Engineer: The target is a bacterial helix-turn-helix protein with this sequence: MRQTQSSTQWRAMPFPEQLFSLRKARNLSQKALAEMVKVHVTQIQRYETGQIQPNLAVLKRLAIALNVSADTLIFDEHERAPKDEGVRLILQALDEFTPEELATVKNVLQGLVLQHQARRWANAS

The starting minibinder is: SPMIRRPIRALEIMIAQKRQNIRMLESLIAKGKGDIPKIKRALAQTKSYLKNDQDDHAFFKRALAAQ

Modelled complex:
Amino acid sequence: MRQTQSSTQWRAMPFPEQLFSLRKARNLSQKALAEMVKVHVTQIQRYETGQIQPNLAVLKRLAIALNVSADTLIFDEHERAPKDEGVRLILQALDEFTPEELATVKNVLQGLVLQHQARRWANAS
Amino acid sequence: SPMIRRPIRALEIMIAQKRQNIRMLESLIAKGKGDIPKIKRALAQTKSYLKNDQDDHAFFKRALAAQ
Repeated sequence: MRQTQSSTQWRAMPFPEQLFSLRKARNLSQKALAEMVKVHVTQIQRYETGQIQPNLAVLKRLAIALNVSADTLIFDEHERAPKDEGVRLILQALDEFTPEELATVKNVLQGLVLQHQARRWANAS
Repeated sequence: SPMIRRPIRALEIMIAQKRQNIRMLESLIAKGKGDIPKIKRALAQTKSYLKNDQDDHAFFKRALAAQ
């Protein structure tokens, strides 16, 4: 039987890239995140470069600080995408845009999605 | 390493966008156009976030060079 198909949404991201992405989505410096989770900034740096992994206690504090569920940080299934809560929040802010502004944002995002997909197709050959 | 190269690429895009926004906000201030106090607050915030992106970029560039 064919497996569940979700490969068209997101590539699986390792924890370091997921941590980086969630931190940047909240406009936090590495130092600010380190202060929120009570670790030294070099620990955040090592997490984001893959040199070490957080223990469970730190992982819980990261999930709280970044306002995500712990499974968003720790998923390990291939092609499983995290919830796109950050995208949802941005889309809610766009409710105040004019139709012309929304069309511009949509076109730019569509172009970036196509560019990403095309790179994946070219690398697969 | 993709876990270092991808953040670098993302940061370069974020930096370019924030620089463009800063130029636009500075132009509005220079022309006296709009709610100047609000525009100045947005400018200061964008500059702060740009510095964070630049610090991150320097960090990841150093991390890449150490490989």

Analyst: All structures here are computed models, and the binding outcomes are predictions drawn from them rather than measurements.

Engineer: How would the binder change F59S affect the interaction with the target?

Analyst: It is predicted to weaken it, so the starting design remains the current lead. F59, on the binder's second helix, rests against target Q45 and T49. With serine, the binder cannot be placed reliably, probably because so small a side chain cannot replace the ring's broad surface.

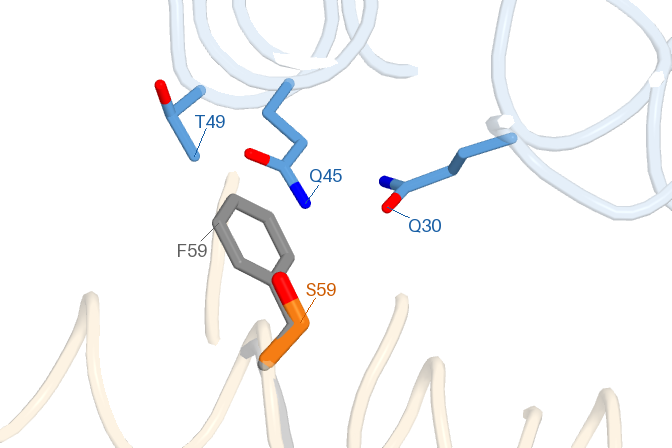
F59S, laid onto the earlier pose near target Q30, Q45 and T49, with the old side chain gray, the new one orange and target residues blue. In every panel, a dashed line is a polar contact in that particular model; some don't hold up in repeat predictions, and the text doesn't count them.

Engineer: Does K18R impair binding?

Analyst: No, it improves predicted binding and is kept. On the binder's first helix, lysine has no lasting target contact, whereas arginine hydrogen-bonds to target N27. Its longer reach and extra donor groups may suit that loop residue's amide.

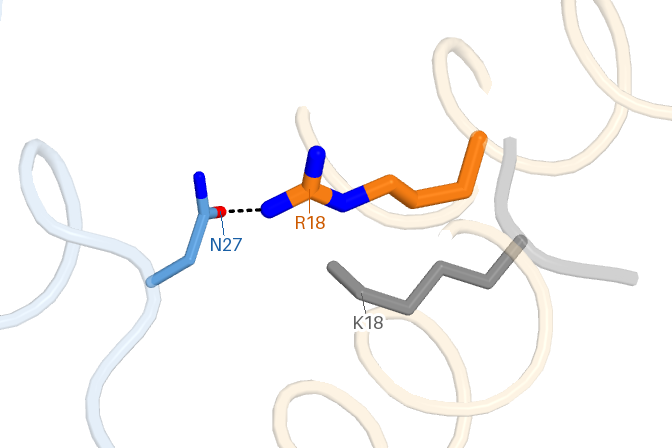
K18R beside target N27.

Engineer: Could P7N, R18K and K38E together cost the binder some grip?

Analyst: No, the modelled grip tightens, and this becomes the current lead. Binder N7 lies against target F20, as proline did. K18 gives up the hydrogen bond to target N27, E38 only grazes target W121, and binder M3 regains a contact with target E17 lost in the previous round. No single change can take the credit.

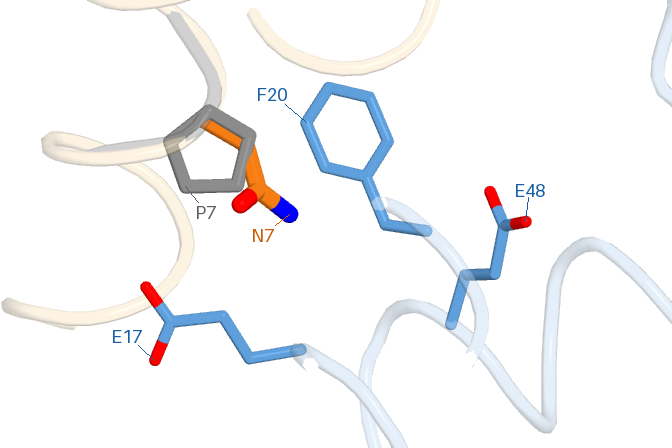
P7N near target E17, F20 and E48, with the old binder laid onto the new pose.

Engineer: Can you tell me whether Q20R damages the interface?

Analyst: Predicted binding likely holds, but with no gain the change is dropped. Neither glutamine nor arginine at binder position 20 keeps steady contact with the target.

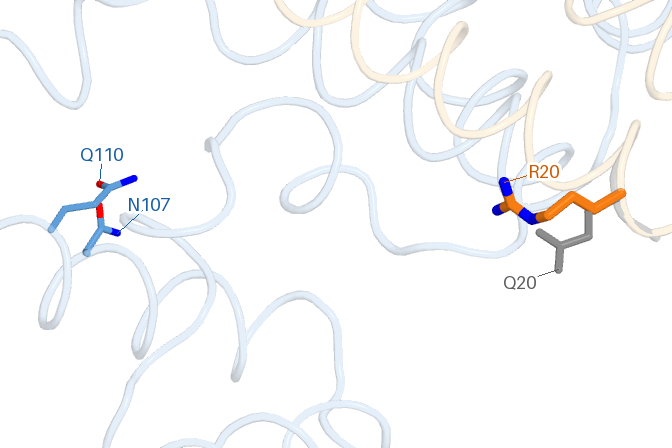
Q20R with target N107 and Q110.

Engineer: Might a variant with Q17V, K18L and Y49R bind more poorly?

Analyst: Yes, poorer binding is expected. V17 only brushes target V108 and L112, L18 loses lysine's faint touch on target N27, and R49 lies against N27 as tyrosine did. Binder N52 gains a hydrogen bond to the backbone of target L28, but binder L11 and M14 both leave target K24, which may outweigh it.

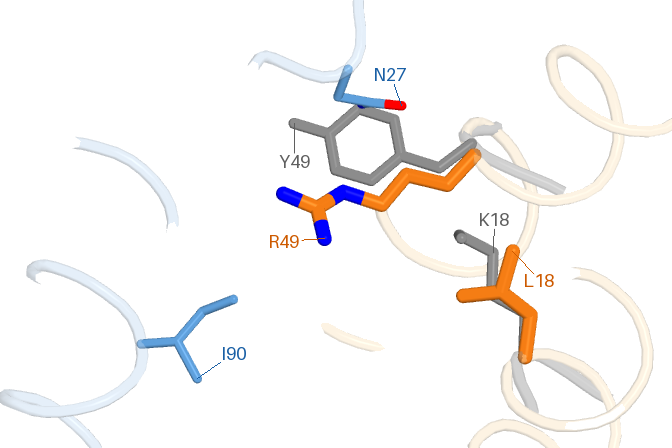
Y49R and K18L with target N27 and I90, overlaid in the new pose.

Engineer: Does combining K18R, Q20R and A63H enhance affinity over the current lead?

Analyst: Yes, predicted affinity is greatly enhanced, and all three carry forward. R18 restores the hydrogen bond to target N27, while R20 still has no steady partner. H63 settles against target T49, which alanine scarcely reached, and binder I4 joins it as the pose shifts. Fuller coverage of that threonine plausibly helps, though this round doesn't isolate it.

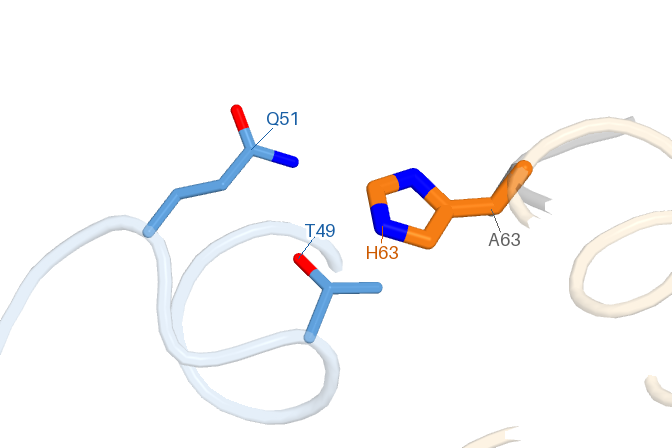
A63H near target T49 and Q51.

Engineer: How would M3I, R6A and K40R change the interaction?

Analyst: They would weaken it sharply in the model. Alanine removes R6's salt bridge to target E17. Where M3 covered target P16, E17 and T49, I3 keeps only E17, and binder position 40 makes no steady contact either way. The binder shifts, and its L11 loses target K24. Both the lost charge pair and the thinner packing could contribute.

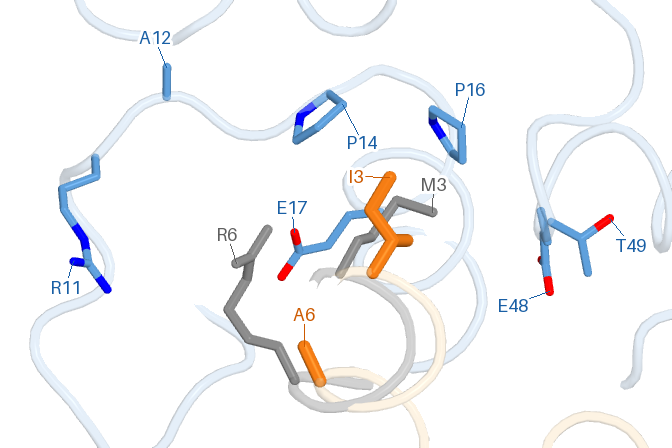
M3I and R6A among target R11, A12, P14, P16, E17, E48 and T49.

Engineer: Do N7Y, Y49T and H63Q impair binding?

Analyst: Yes, predicted binding is badly impaired. Y7 contacts target E17 and F20 and hydrogen-bonds to the target backbone at P16, E17 and E48. Binder T49 still meets target N27, and binder Q63 meets target T49. However, the pose moves, separating binder I4 from target T49 and breaking binder R18's bond to N27. The new bonds apparently don't compensate.

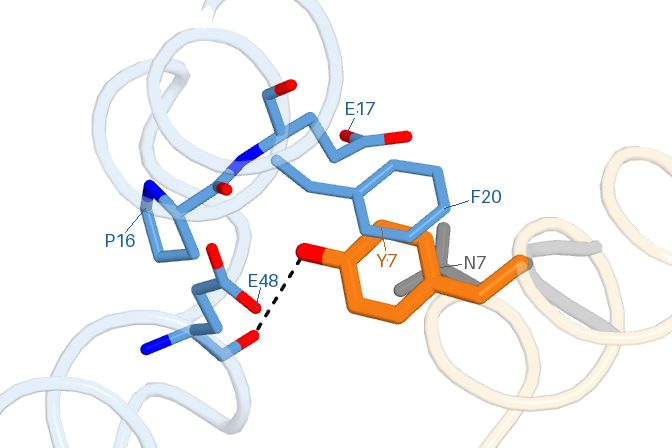
N7Y with target P16, E17, F20 and E48, overlaid in the new pose.

Engineer: Could Y49F cost the binder some grip?

Analyst: No, the predicted grip stays about as before, and the current lead keeps tyrosine. Although the pose shifts, phenylalanine also leans on target N27, suggesting that the tyrosine hydroxyl adds little.

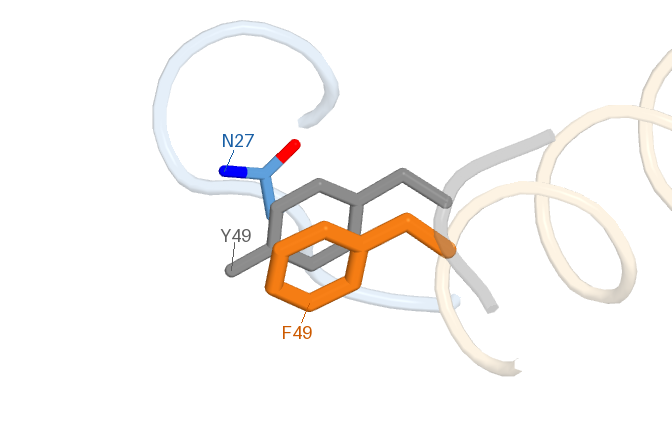
Y49F beside target N27.

Engineer: Would you be able to tell me whether H63R damages the interface?

Analyst: Yes, predicted binding likely suffers. Arginine keeps histidine's contact with target T49 and also reaches target Q51, but binder I4 loses T49. A compact ring may fit this spot better than a long, flexible, charged chain.

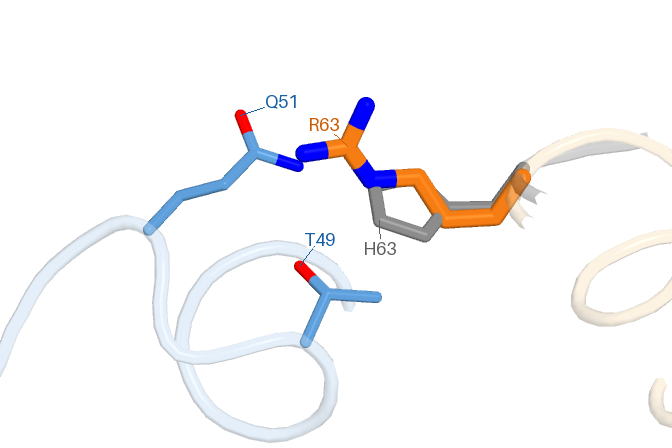
H63R near target T49 and Q51.

Engineer: Might N7M, R18K and H63A together give poorer binding?

Analyst: Yes, much poorer binding is expected. M7 touches target E17 as well as F20, but K18 trades the hydrogen bond with target N27 for one with target N107, and A63 hardly reaches target T49. The binder moves, bringing its M24 against target A118 and its L28 against A118 and A122. These contacts seem a poor exchange for those lost.

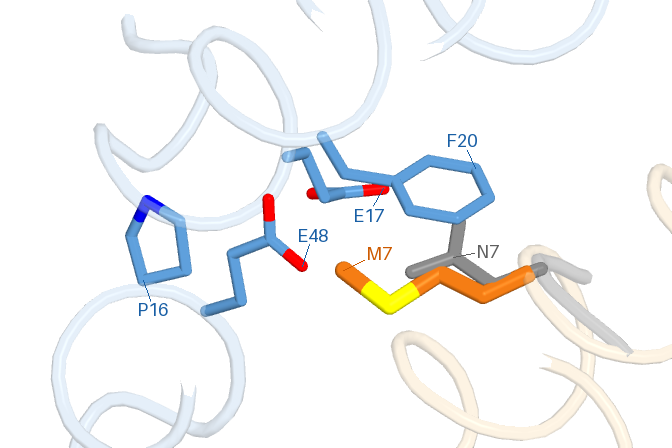
N7M with target P16, E17, F20 and E48, overlaid in the new pose.

Engineer: Does N7F with Y49N show enhanced affinity over the current lead?

Analyst: No, computed affinity is greatly diminished. F7 adds target E17 to the existing F20 contact, and N49 stays against target N27. In the shifted pose, binder R6 gains a salt bridge to target E100 and binder I13 meets target T104. The contacts alone don't explain the loss.

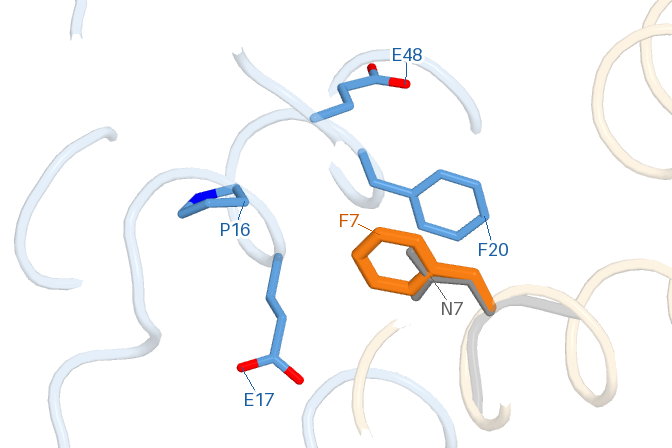
N7F with target P16, E17, F20 and E48, overlaid in the new pose.

Engineer: What would R6H and F59H do to the interaction?

Analyst: They are predicted to weaken it severely. H6, shorter than arginine and mostly uncharged, loses the salt bridge to target E17. H59 hydrogen-bonds to target Q45 but gives up phenylalanine's contact with target T49. As the binder shifts, its H63 bonds to target Q51 and its L11 leaves target K24. Again, extra hydrogen bonds appear not to repay the losses.

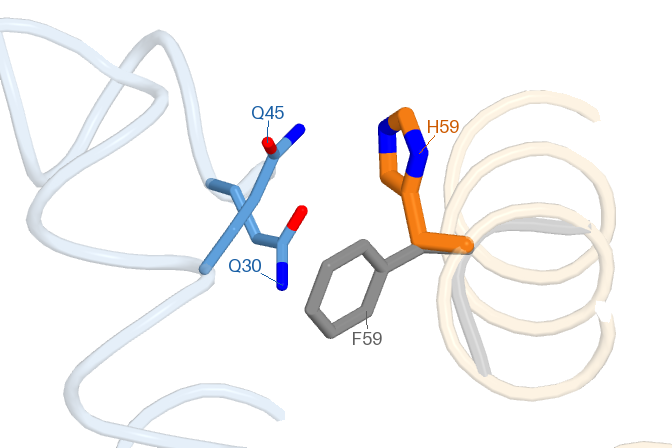
F59H with target Q30 and Q45, overlaid in the new pose.

Engineer: Does R6Q alone impair binding?

Analyst: Yes, modelled binding is heavily impaired. Neutral glutamine only skims target E17, where arginine formed a salt bridge, and the pose shifts. This round isolates binder position 6 and suggests that the charge pair anchors the first helix, consistent with the alanine and histidine variants.

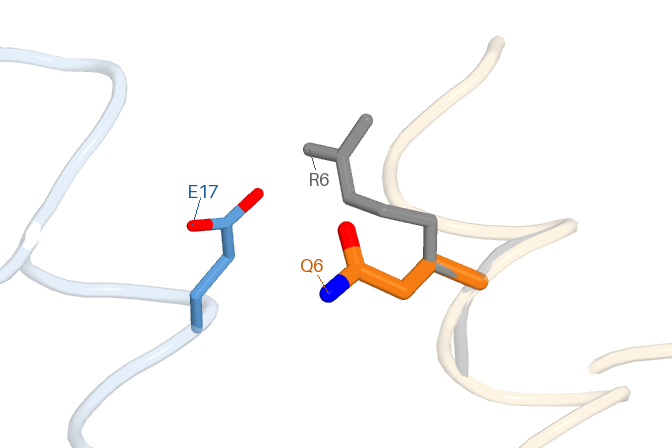
R6Q beside target E17, overlaid in the new pose.

Engineer: Could N7M with I13T loosen the binder's grip?

Analyst: No, the predicted grip tightens, and both enter the current lead. Asparagine rested only on target F20, while methionine spreads across target P16, E17 and F20. Binder M3 moves from target T49 to P14. Binder position 13 has no steady contact before or after, so methionine's flexible, nonpolar chain is the likelier cause, though it isn't tested alone.

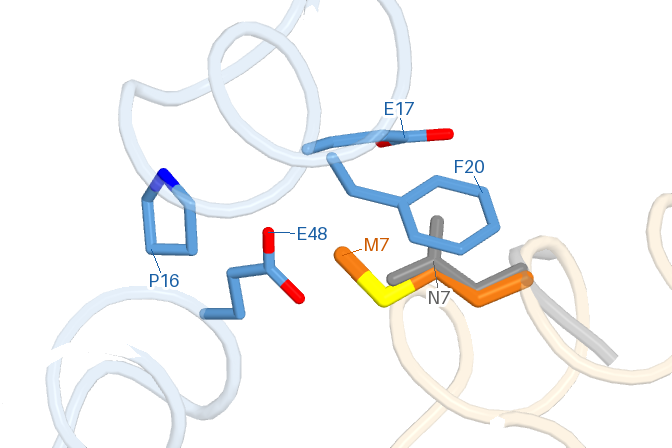
N7M among target P16, E17, F20 and E48.

Engineer: Can you tell me whether M14I, Y49E and H63A damage the interface?

Analyst: Yes, predicted binding likely suffers a great deal. Shorter, branched I14 loses methionine's contact with target K24, A63 nearly lets go of target T49, and the pose shifts. E49 stays against target N27 and adds a hydrogen bond to it, seemingly too little to offset the missing packing.

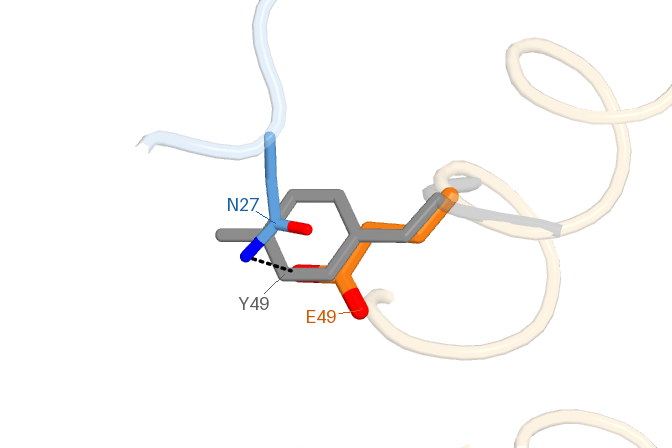
Y49E beside target N27, overlaid in the new pose.

Engineer: Might the variant with M7N, M14Q and R18Q bind more poorly?

Analyst: Yes, far poorer binding is expected. N7 keeps target F20 but loses P16 and E17, Q14 hardly reaches target K24, and Q18 drops the hydrogen bond to target N27. The pose shifts too. Contacts thin out all along the first helix, so the blame can't be assigned to one change.

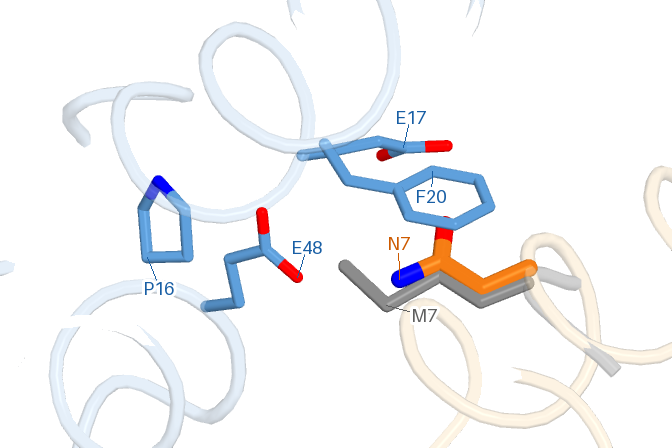
M7N among target P16, E17, F20 and E48.

Engineer: Do M7F, T46I and H63A enhance affinity over the current lead?

Analyst: No, predicted affinity is diminished. F7 keeps target E17 and F20 but misses P16, and binder position 46 has no steady contact either way. At target T49, A63 makes only a glancing touch, and binder I4 leaves while M3 returns. Either the rigid ring at 7 or the missing histidine could be responsible.

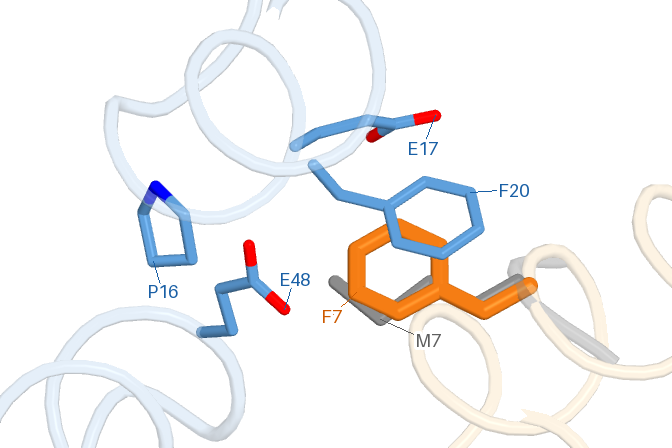
M7F with target P16, E17, F20 and E48, overlaid in the new pose.

Engineer: How would Y49D and H63A change the interaction?

Analyst: They would weaken it in the model. D49 still lies against target N27, but target T49 loses binder I4 and most of its contact with position 63. Every variant restoring A63 is predicted to bind worse, which points to histidine's value, although other changes always accompany it.

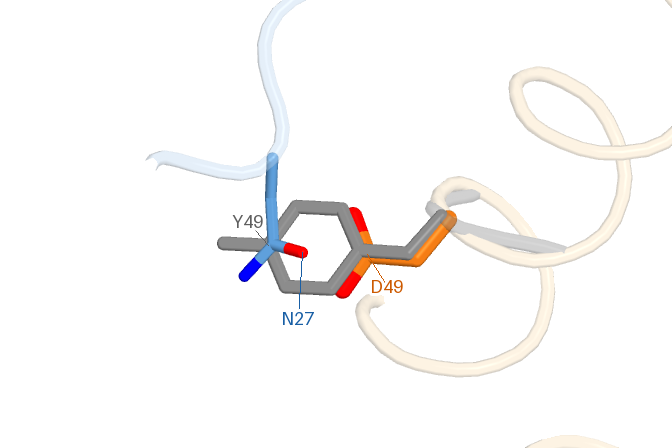
Y49D beside target N27, overlaid in the new pose.

Engineer: Which design comes out best overall?

Analyst: The one carrying P7M, I13T, K18R, Q20R, K38E and A63H. It has a confidently modelled interface and is predicted to bind far better than the start: SPMIRRMIRALETMIAQRRRNIRMLESLIAKGKGDIPEIKRALAQTKSYLKNDQDDHAFFKRHLAAQ

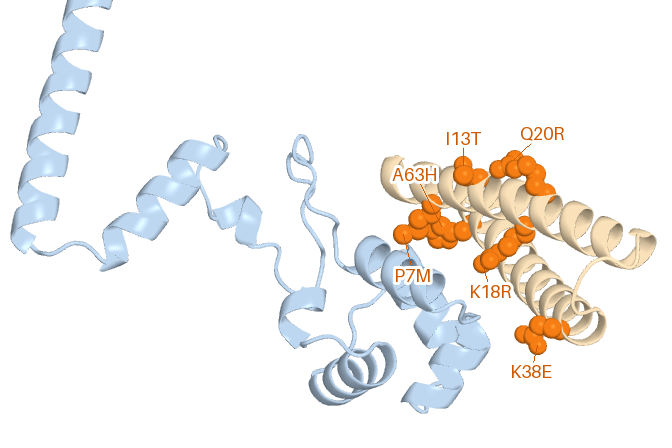
The final complex, with the target pale blue, the binder pale orange and side chains that differ from the start as orange spheres.

Engineer: What does this target want from a binder?

Analyst: On the binder's first helix, the predictions favor arginine at 6 to pair with target E17, and arginine at 18 to hydrogen-bond with target N27. They also favor a nonpolar face: binder M3 and M7 over the patch of target P14, P16, E17 and F20, with binder L11 and M14 along target K24.

On the second helix, they favor rings near target T49, namely binder F59 and H63, joined by F60 and the first helix's I4. Either tyrosine or phenylalanine suits binder position 49. Binder D53 and D56 supply negative charges to the target's R23 and K24 patch, and binder N52 meets target S29, though these three, like I4, L11 and F60, are never varied.

The predictions argue against removing the charge at binder position 6, shrinking 59 to serine or putting arginine at 63. Aromatic rings at 7 and shorter side chains at 14 also fare poorly, though only tested alongside other changes. New hydrogen bonds appear to be a poor trade when they displace established contacts.